Interviewer: What is the target?

Designer: Esterase ydiI from Capnocytophaga canimorsus, possibly just one domain of it.

Interviewer: And the site?

Designer: A patch of helices, loops and strand edges, with hydrophobic side chains bordered by charged ones. No binder here has been made or assayed, so all structures and outcomes are computed.

Interviewer: The target sequence is: MITNKTEILKKLNDTSKGNFMAYLGIEYVDVGTDYLTAKMRVTQNLTQIDGILHGGATISLAETVGSAAAFFLFRTENQKVRGVELSANHLKSVKVGETIFAKASCVHRGKTIQLWQIKVTDEHQNLISLCKLSTVTIS

The starting 63-residue minibinder is: MEATLRIRATRENGRTRVRVAQDGPSLPELRLTEEERDLIELAKRLAIADPDGEPFVVRIPVR

In silico complex, binder last:
Amino acid sequence: MITNKTEILKKLNDTSKGNFMAYLGIEYVDVGTDYLTAKMRVTQNLTQIDGILHGGATISLAETVGSAAAFFLFRTENQKVRGVELSANHLKSVKVGETIFAKASCVHRGKTIQLWQIKVTDEHQNLISLCKLSTVTIS
Amino acid sequence: MEATLRIRATRENGRTRVRVAQDGPSLPELRLTEEERDLIELAKRLAIADPDGEPFVVRIPVR
């Protein structure tokens, strides 16, 4: 079932070389016509002072997957996409060694403005954070 | 047995064109599931976002 997406996901992940996505260890693991899912393993470098996952690292994952969804899935010829606003509610702490998954789904697609919901979950599908990203398409 | 679709977009005269090339059995009337149609549509959208890039590959079993 996911086998047909393997080559597509490889191409998407090739865009994550030598950049912030590679630095954070972000990997795209599923994609559809209006959603994109990425994962990130929680390493020691992603923790805050209490030794749990830094909320900013979660936000970086959410911004990445939401912006990538807009860029890869909703651009047409000669359009650019820009992130405008991201909000986040952090609901559950995450420890080093765990993997989290962020799924960006389009909840509104206008001509100019798109709204993305990003659900961040752990390996057991518990909700870690709920994020929202607005993007704007520019001709 | 599989049909292999190679989907790419090219930029020509300020316009982006989507091309689909088939390898293997030449079956333009392939019987496609809804999931397979969605995957082809996804590949076309991704190709438009990466014009003049390497093709996106979709494999369809021949039935």
């Amino acid at each position: 079932m996911i086998t047909n997406k393997t080559e597509i996901l490889k191409k998407l992940n090739d865009t994550s070389k030598g950049n912030f996505m590679a630095y954070l260890g972000i990997e795209y693991v599923d994609v559809g016509t209006d959603y994109l899912t990425a994962k990130m393993r929680v390493t020691q470098n992603l923790t805050q002072i209490d030794g749990i996952l830094h909320g900013g690292a979660t936000i970086s994952l959410a911004e990445t997957v939401g912006s990538a969804a807009a860029f890869f899935l909703f651009r047409t010829e000669n359009q650019k996409v820009r992130g405008v606003e991201l909000s986040a509610n952090h609901l559950k702490s995450v420890k080093v060694g765990e993997t989290i998954f962020a799924k960006a789904s389009c909840v509104h697609r206008g001509k100019t403005i798109q709204l993305w919901q990003i659900k961040v979950t752990d390996e057991h599908q518990n909700l870690i954070s709920l994020c929202k990203l607005s993007t704007v398409t520019i001709s | 047995m599989e049909a292999t679709l190679r989907i790419r977009a090219t930029r020509e005269n300020g316009r982006t064109r989507v091309r689909v090339a088939q390898d293997g059995p030449s079956l333009p009337e392939l019987r496609l599931t809804e999931e397979e149609r969605d995957l082809i549509e996804l590949a076309k959208r991704l190709a438009i976002a990466d014009p003049d890039g390497e093709p996106f590959v979709v494999r369809i079993p021949v039935r």

What do binder edits Leu42→Tyr and Glu54→Asp do?

Designer: Predicted affinity falls sharply, with no reliable pose. Leu42, on the binder's helix, rests against target Val31, Gly32 and Thr33, while Glu54's backbone hydrogen-bonds to target Lys11. Tyrosine may be too bulky, but either edit could be responsible.

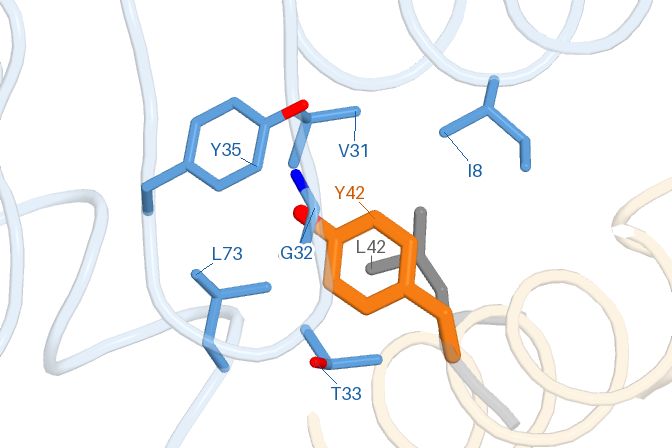
Leu42→Tyr overlaid on the earlier pose near target Val31, Gly32 and Thr33, with the old side chain gray, the new orange and target residues blue. Only one of the repeated predictions is pictured each time, with dashes for its possible hydrogen bonds; the description keeps to bonds found in a majority of the models.

Interviewer: Glu41→Ala with Leu46→Phe?

Designer: Predicted affinity holds steady. Phe46 extends leucine's contact with target Phe72 to Ile8, Leu12, Val31 and Leu73, and position 41 only grazes target Thr33 either way. Hydrogen bonds to target Thr33 and Lys11 disappear, perhaps offsetting the gains. The start remains the incumbent, the best design so far.

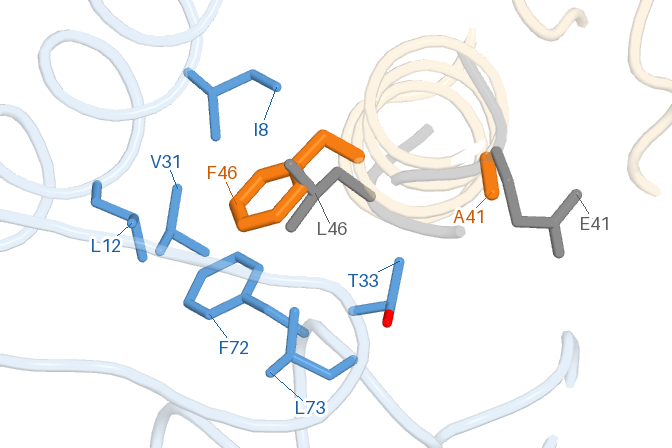
Leu46→Phe and Glu41→Ala with target Ile8, Leu12, Thr33 and Phe72.

Interviewer: Arg11→Val with Leu42→Met?

Designer: Predicted affinity falls, and the pose becomes uncertain. Valine cannot reproduce binder Arg11's hydrogen bond to target Asn78, and flexible methionine may sit less snugly against target Val31. Neither edit is isolated.

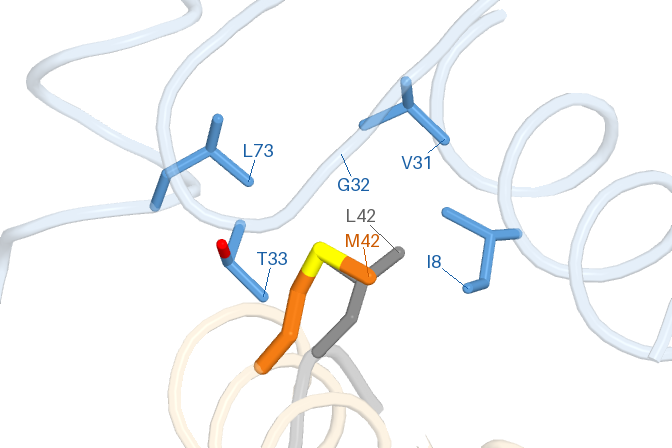
Leu42→Met beside target Val31, Gly32 and Thr33.

Interviewer: Leu39→Ile alone?

Designer: Predicted affinity hardly moves. Isoleucine keeps the contact with target Asn4 and adds Lys5 and Ile8, while binder Asp50 loses its salt bridge to target Lys11. The edit is not kept.

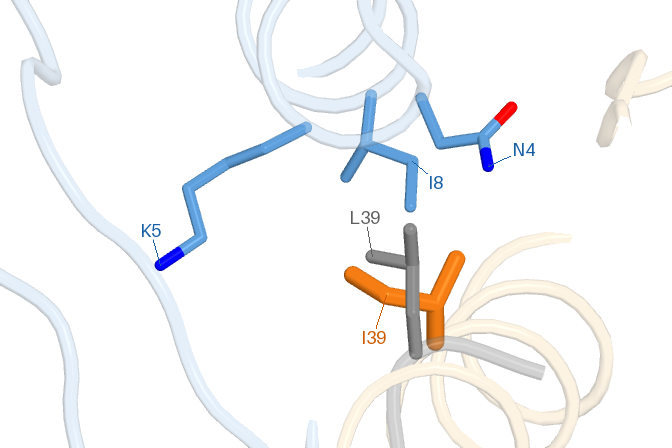
Leu39→Ile beside target Asn4, Lys5 and Ile8.

Interviewer: Thr16→Tyr and Leu42→Lys?

Designer: This variant brings a steep fall in predicted affinity and no dependable pose. Binder Thr16 lies against target Glu77, hydrogen-bonding through its backbone. Tyrosine might crowd that contact, and lysine puts a charge beside hydrophobic target Val31.

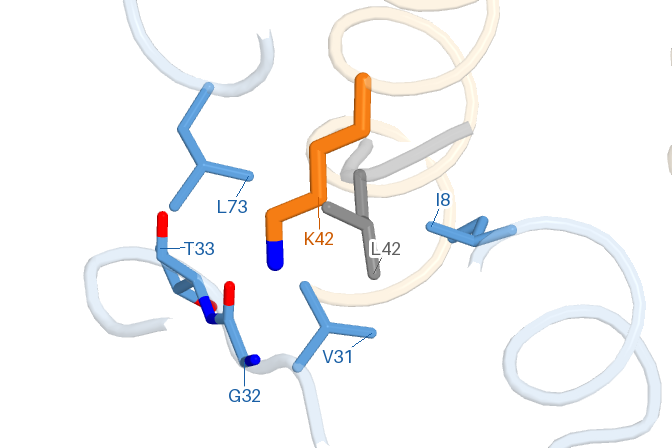
Leu42→Lys near target Ile8, Val31 and Thr33.

Interviewer: Asp38→Gly with Asp50→Gln?

Designer: Predicted affinity is about the same. Position 38 gives up a glancing touch on target Thr33, and position 50 its salt bridge to target Lys11. That bridge seems dispensable, though a new one between binder Arg11 and target Glu77 may compensate.

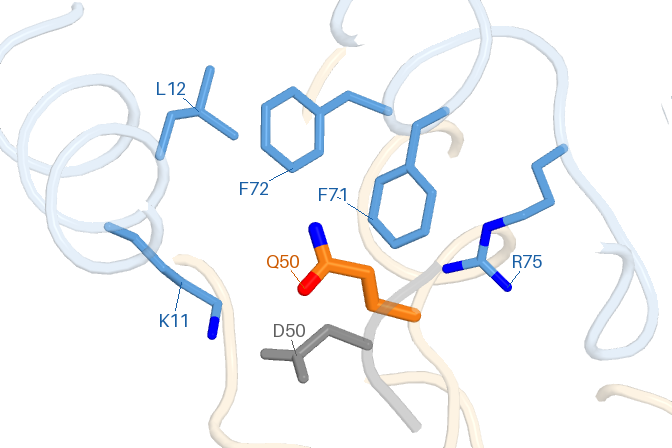
Asp50→Gln near target Lys11, Phe71 and Phe72.

Interviewer: Asp50→Val with Phe56→Trp?

Designer: Predicted affinity rises greatly, making this the incumbent. Val50, in a loop, trades the salt bridge for contact with target Phe72. Trp56, on a strand, keeps phenylalanine's contacts with target Ile8 and Lys11 and also reaches Leu12. Burying more hydrophobic surface probably helps, though the edits share the credit.

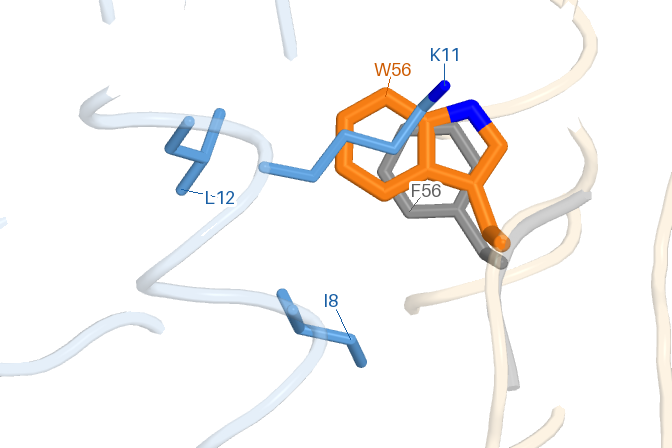
Phe56→Trp against target Ile8, Lys11 and Leu12.

Interviewer: Arg11→Phe and Glu36→Arg?

Designer: Here predicted affinity falls. Phe11 lies against target Glu77 and Asn78 but loses arginine's hydrogen bond, while position 36 has no lasting target contact either way. This polar edge may prefer a polar partner, although the charge reversal at 36 could matter too.

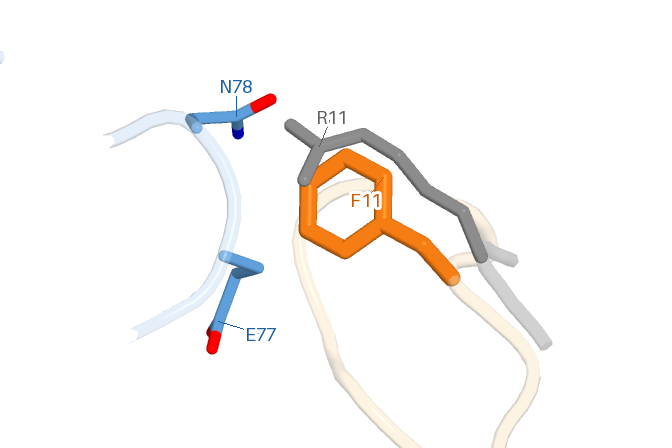
Arg11→Phe beside target Glu77 and Asn78.

Interviewer: Leu46→Gln with Val57→Thr?

Designer: Predicted affinity falls a long way, leaving no trustworthy pose. Binder Leu46 meets target Phe72, and binder Val57 meets target Glu7. Both replacements add polarity, and burying glutamine's amide among hydrophobic residues is plausibly costly.

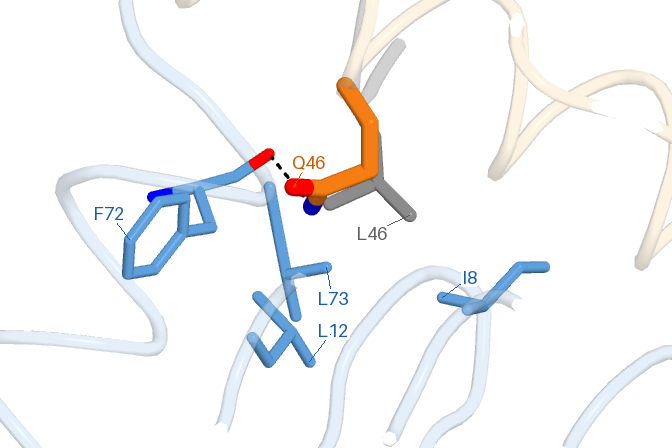
Leu46→Gln amid target Ile8, Leu12, Phe72 and Leu73.

Interviewer: Ile48→Val?

Designer: Little changes in predicted affinity, so the incumbent stays. Isoleucine leans on target Thr76, whereas the shorter valine just brushes Glu77. That extra reach apparently contributes little.

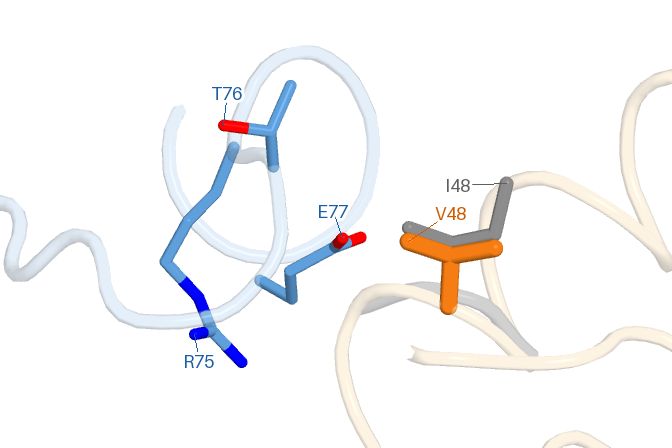
Ile48→Val near target Arg75, Thr76 and Glu77.

Interviewer: Arg45→Tyr with Arg59→Gln?

Designer: A large fall in predicted affinity follows, with no settled pose. Binder Arg45 hydrogen-bonds to the backbone of target Thr33, despite the like charge of target Arg109 nearby. Binder Arg59 forms a salt bridge with target Glu7, which neutral glutamine cannot. Either loss could explain it.

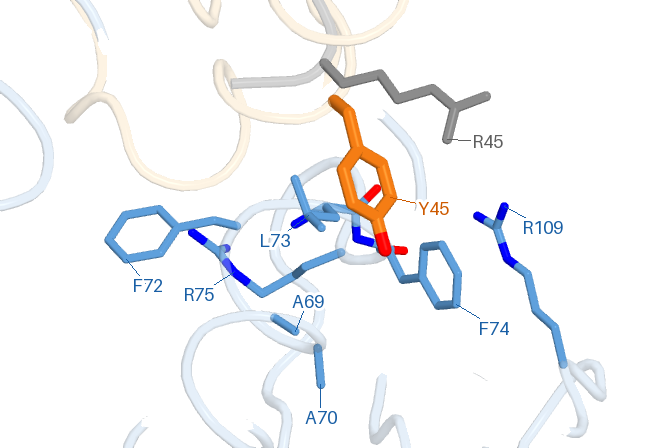
Arg45→Tyr overlaid on the earlier pose near target Leu73, Arg75 and Arg109.

Interviewer: Leu46→Gln with Trp56→Glu?

Designer: Predicted affinity falls heavily, and placement is again unreliable. The edits swap out the hydrophobic side chains covering target Phe72, Ile8 and Leu12. Glutamate could in principle pair with target Lys11, but this surface seems to need nonpolar cover.

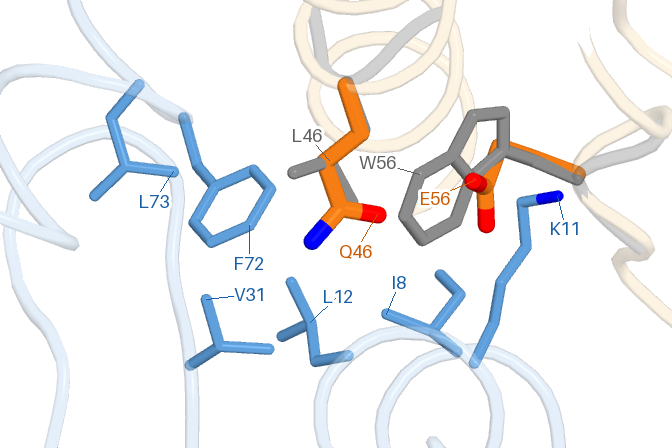
Leu46→Gln and Trp56→Glu overlaid on the earlier pose near target Ile8, Lys11, Leu12 and Phe72.

Interviewer: Ala49→Pro?

Designer: Predicted affinity stays level. Proline keeps alanine's contact with target Phe72 and its backbone hydrogen bond to target Arg75, and now rests against Arg75 too. The compact ring seems tolerated at the helix's end, but is not carried forward.

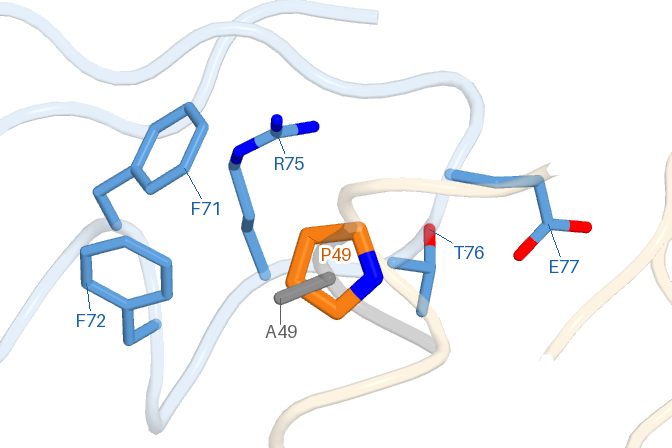
Ala49→Pro beside target Phe71, Phe72 and Arg75.

Interviewer: Leu42→Ile?

Designer: Predicted affinity rises, and this variant becomes the incumbent. Isoleucine touches the same target Val31, Gly32 and Thr33, but binder Asp38, Arg45 and Ala49 gain contacts with target Thr33, Leu73 and Phe71, respectively. Branching nearer the backbone may seat the whole helix better.

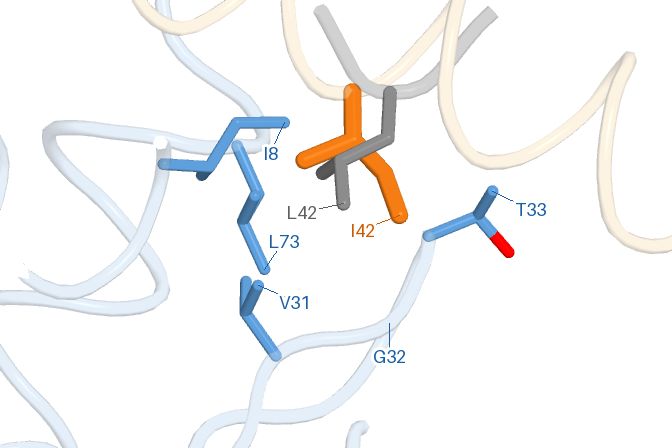
Leu42→Ile against target Val31, Gly32 and Thr33.

Interviewer: Ala49→Leu?

Designer: The result is a fall in predicted affinity. Leucine retains target Phe72 but loses Phe71 and the hydrogen bond to Arg75. Binder Arg11 and Thr16 also let go of target Asn78 and Glu77. Unlike compact alanine or proline, leucine probably pushes this edge away.

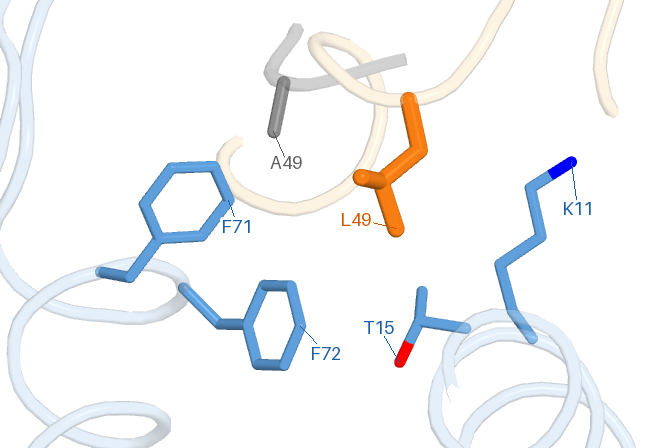
Ala49→Leu near target Phe71 and Phe72, with the old binder overlaid on the new pose.

Interviewer: Asp52→Leu?

Designer: Predicted affinity falls. In the incumbent, this loop aspartate forms a salt bridge with target Lys11, which leucine merely touches. Backbone hydrogen bonds from binder Glu54 and Thr16 also vanish, as does Trp56's contact with target Leu12. The charge pair may hold the loop in place.

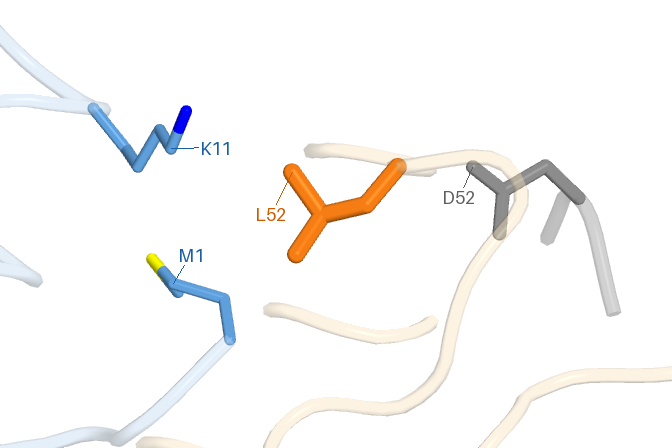
Asp52→Leu near target Met1 and Lys11, with the old binder overlaid on the new pose.

Interviewer: Thr10→Val with Gln22→Ser?

Designer: Predicted affinity rises, and both edits are kept. Neither strand position steadily touches the target, before or after, so their contacts don't explain it. Elsewhere, binder Thr16 gains a hydrogen bond to target Glu77 and Val50 reaches target Thr15, while Arg11 loses its bond to target Asn78. The effect may be indirect, through the binder's fold.

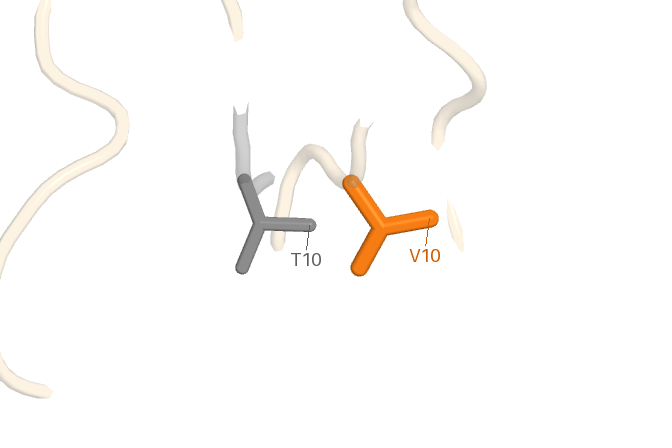
Thr10→Val, with no target residue close enough to draw.

Interviewer: Which design is best overall?

Designer: That last variant, carrying Thr10→Val, Gln22→Ser, Leu42→Ile, Asp50→Val and Phe56→Trp. Its predicted affinity is far above the start's, and its interface is confidently modelled.

Its sequence is: MEATLRIRAVRENGRTRVRVASDGPSLPELRLTEEERDLIEIAKRLAIAVPDGEPWVVRIPVR

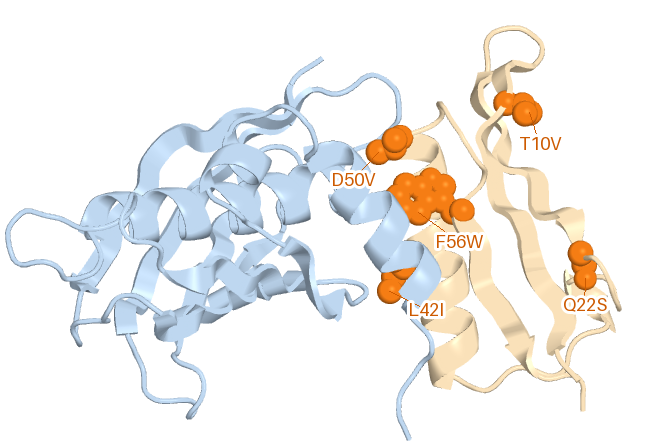
The final complex, target pale blue and binder pale orange, with side chains that differ from the start as orange spheres.

Interviewer: So what does this target want from a binder?

Designer: The predictions favor hydrophobic cover for target Ile8, Leu12 and Phe72, supplied by binder Trp56, Val50 and leucine or phenylalanine at 46. They favor isoleucine at 42 against target Val31 to Thr33, and a compact residue at 49 whose backbone can bond to target Arg75.

Around that core, they favor polar partners: binder Asp52 for target Lys11, Arg59 for target Glu7, Arg11 and Thr16 for target Glu77, and Arg45 for the target's backbone. Of these, only Asp52 is changed alone.

They disfavor leucine at 49 or 52 and, on the weaker evidence of paired edits, tyrosine, methionine or lysine at 42 and polar side chains at 46 or 56. Extra contacts alone do not guarantee higher predicted affinity.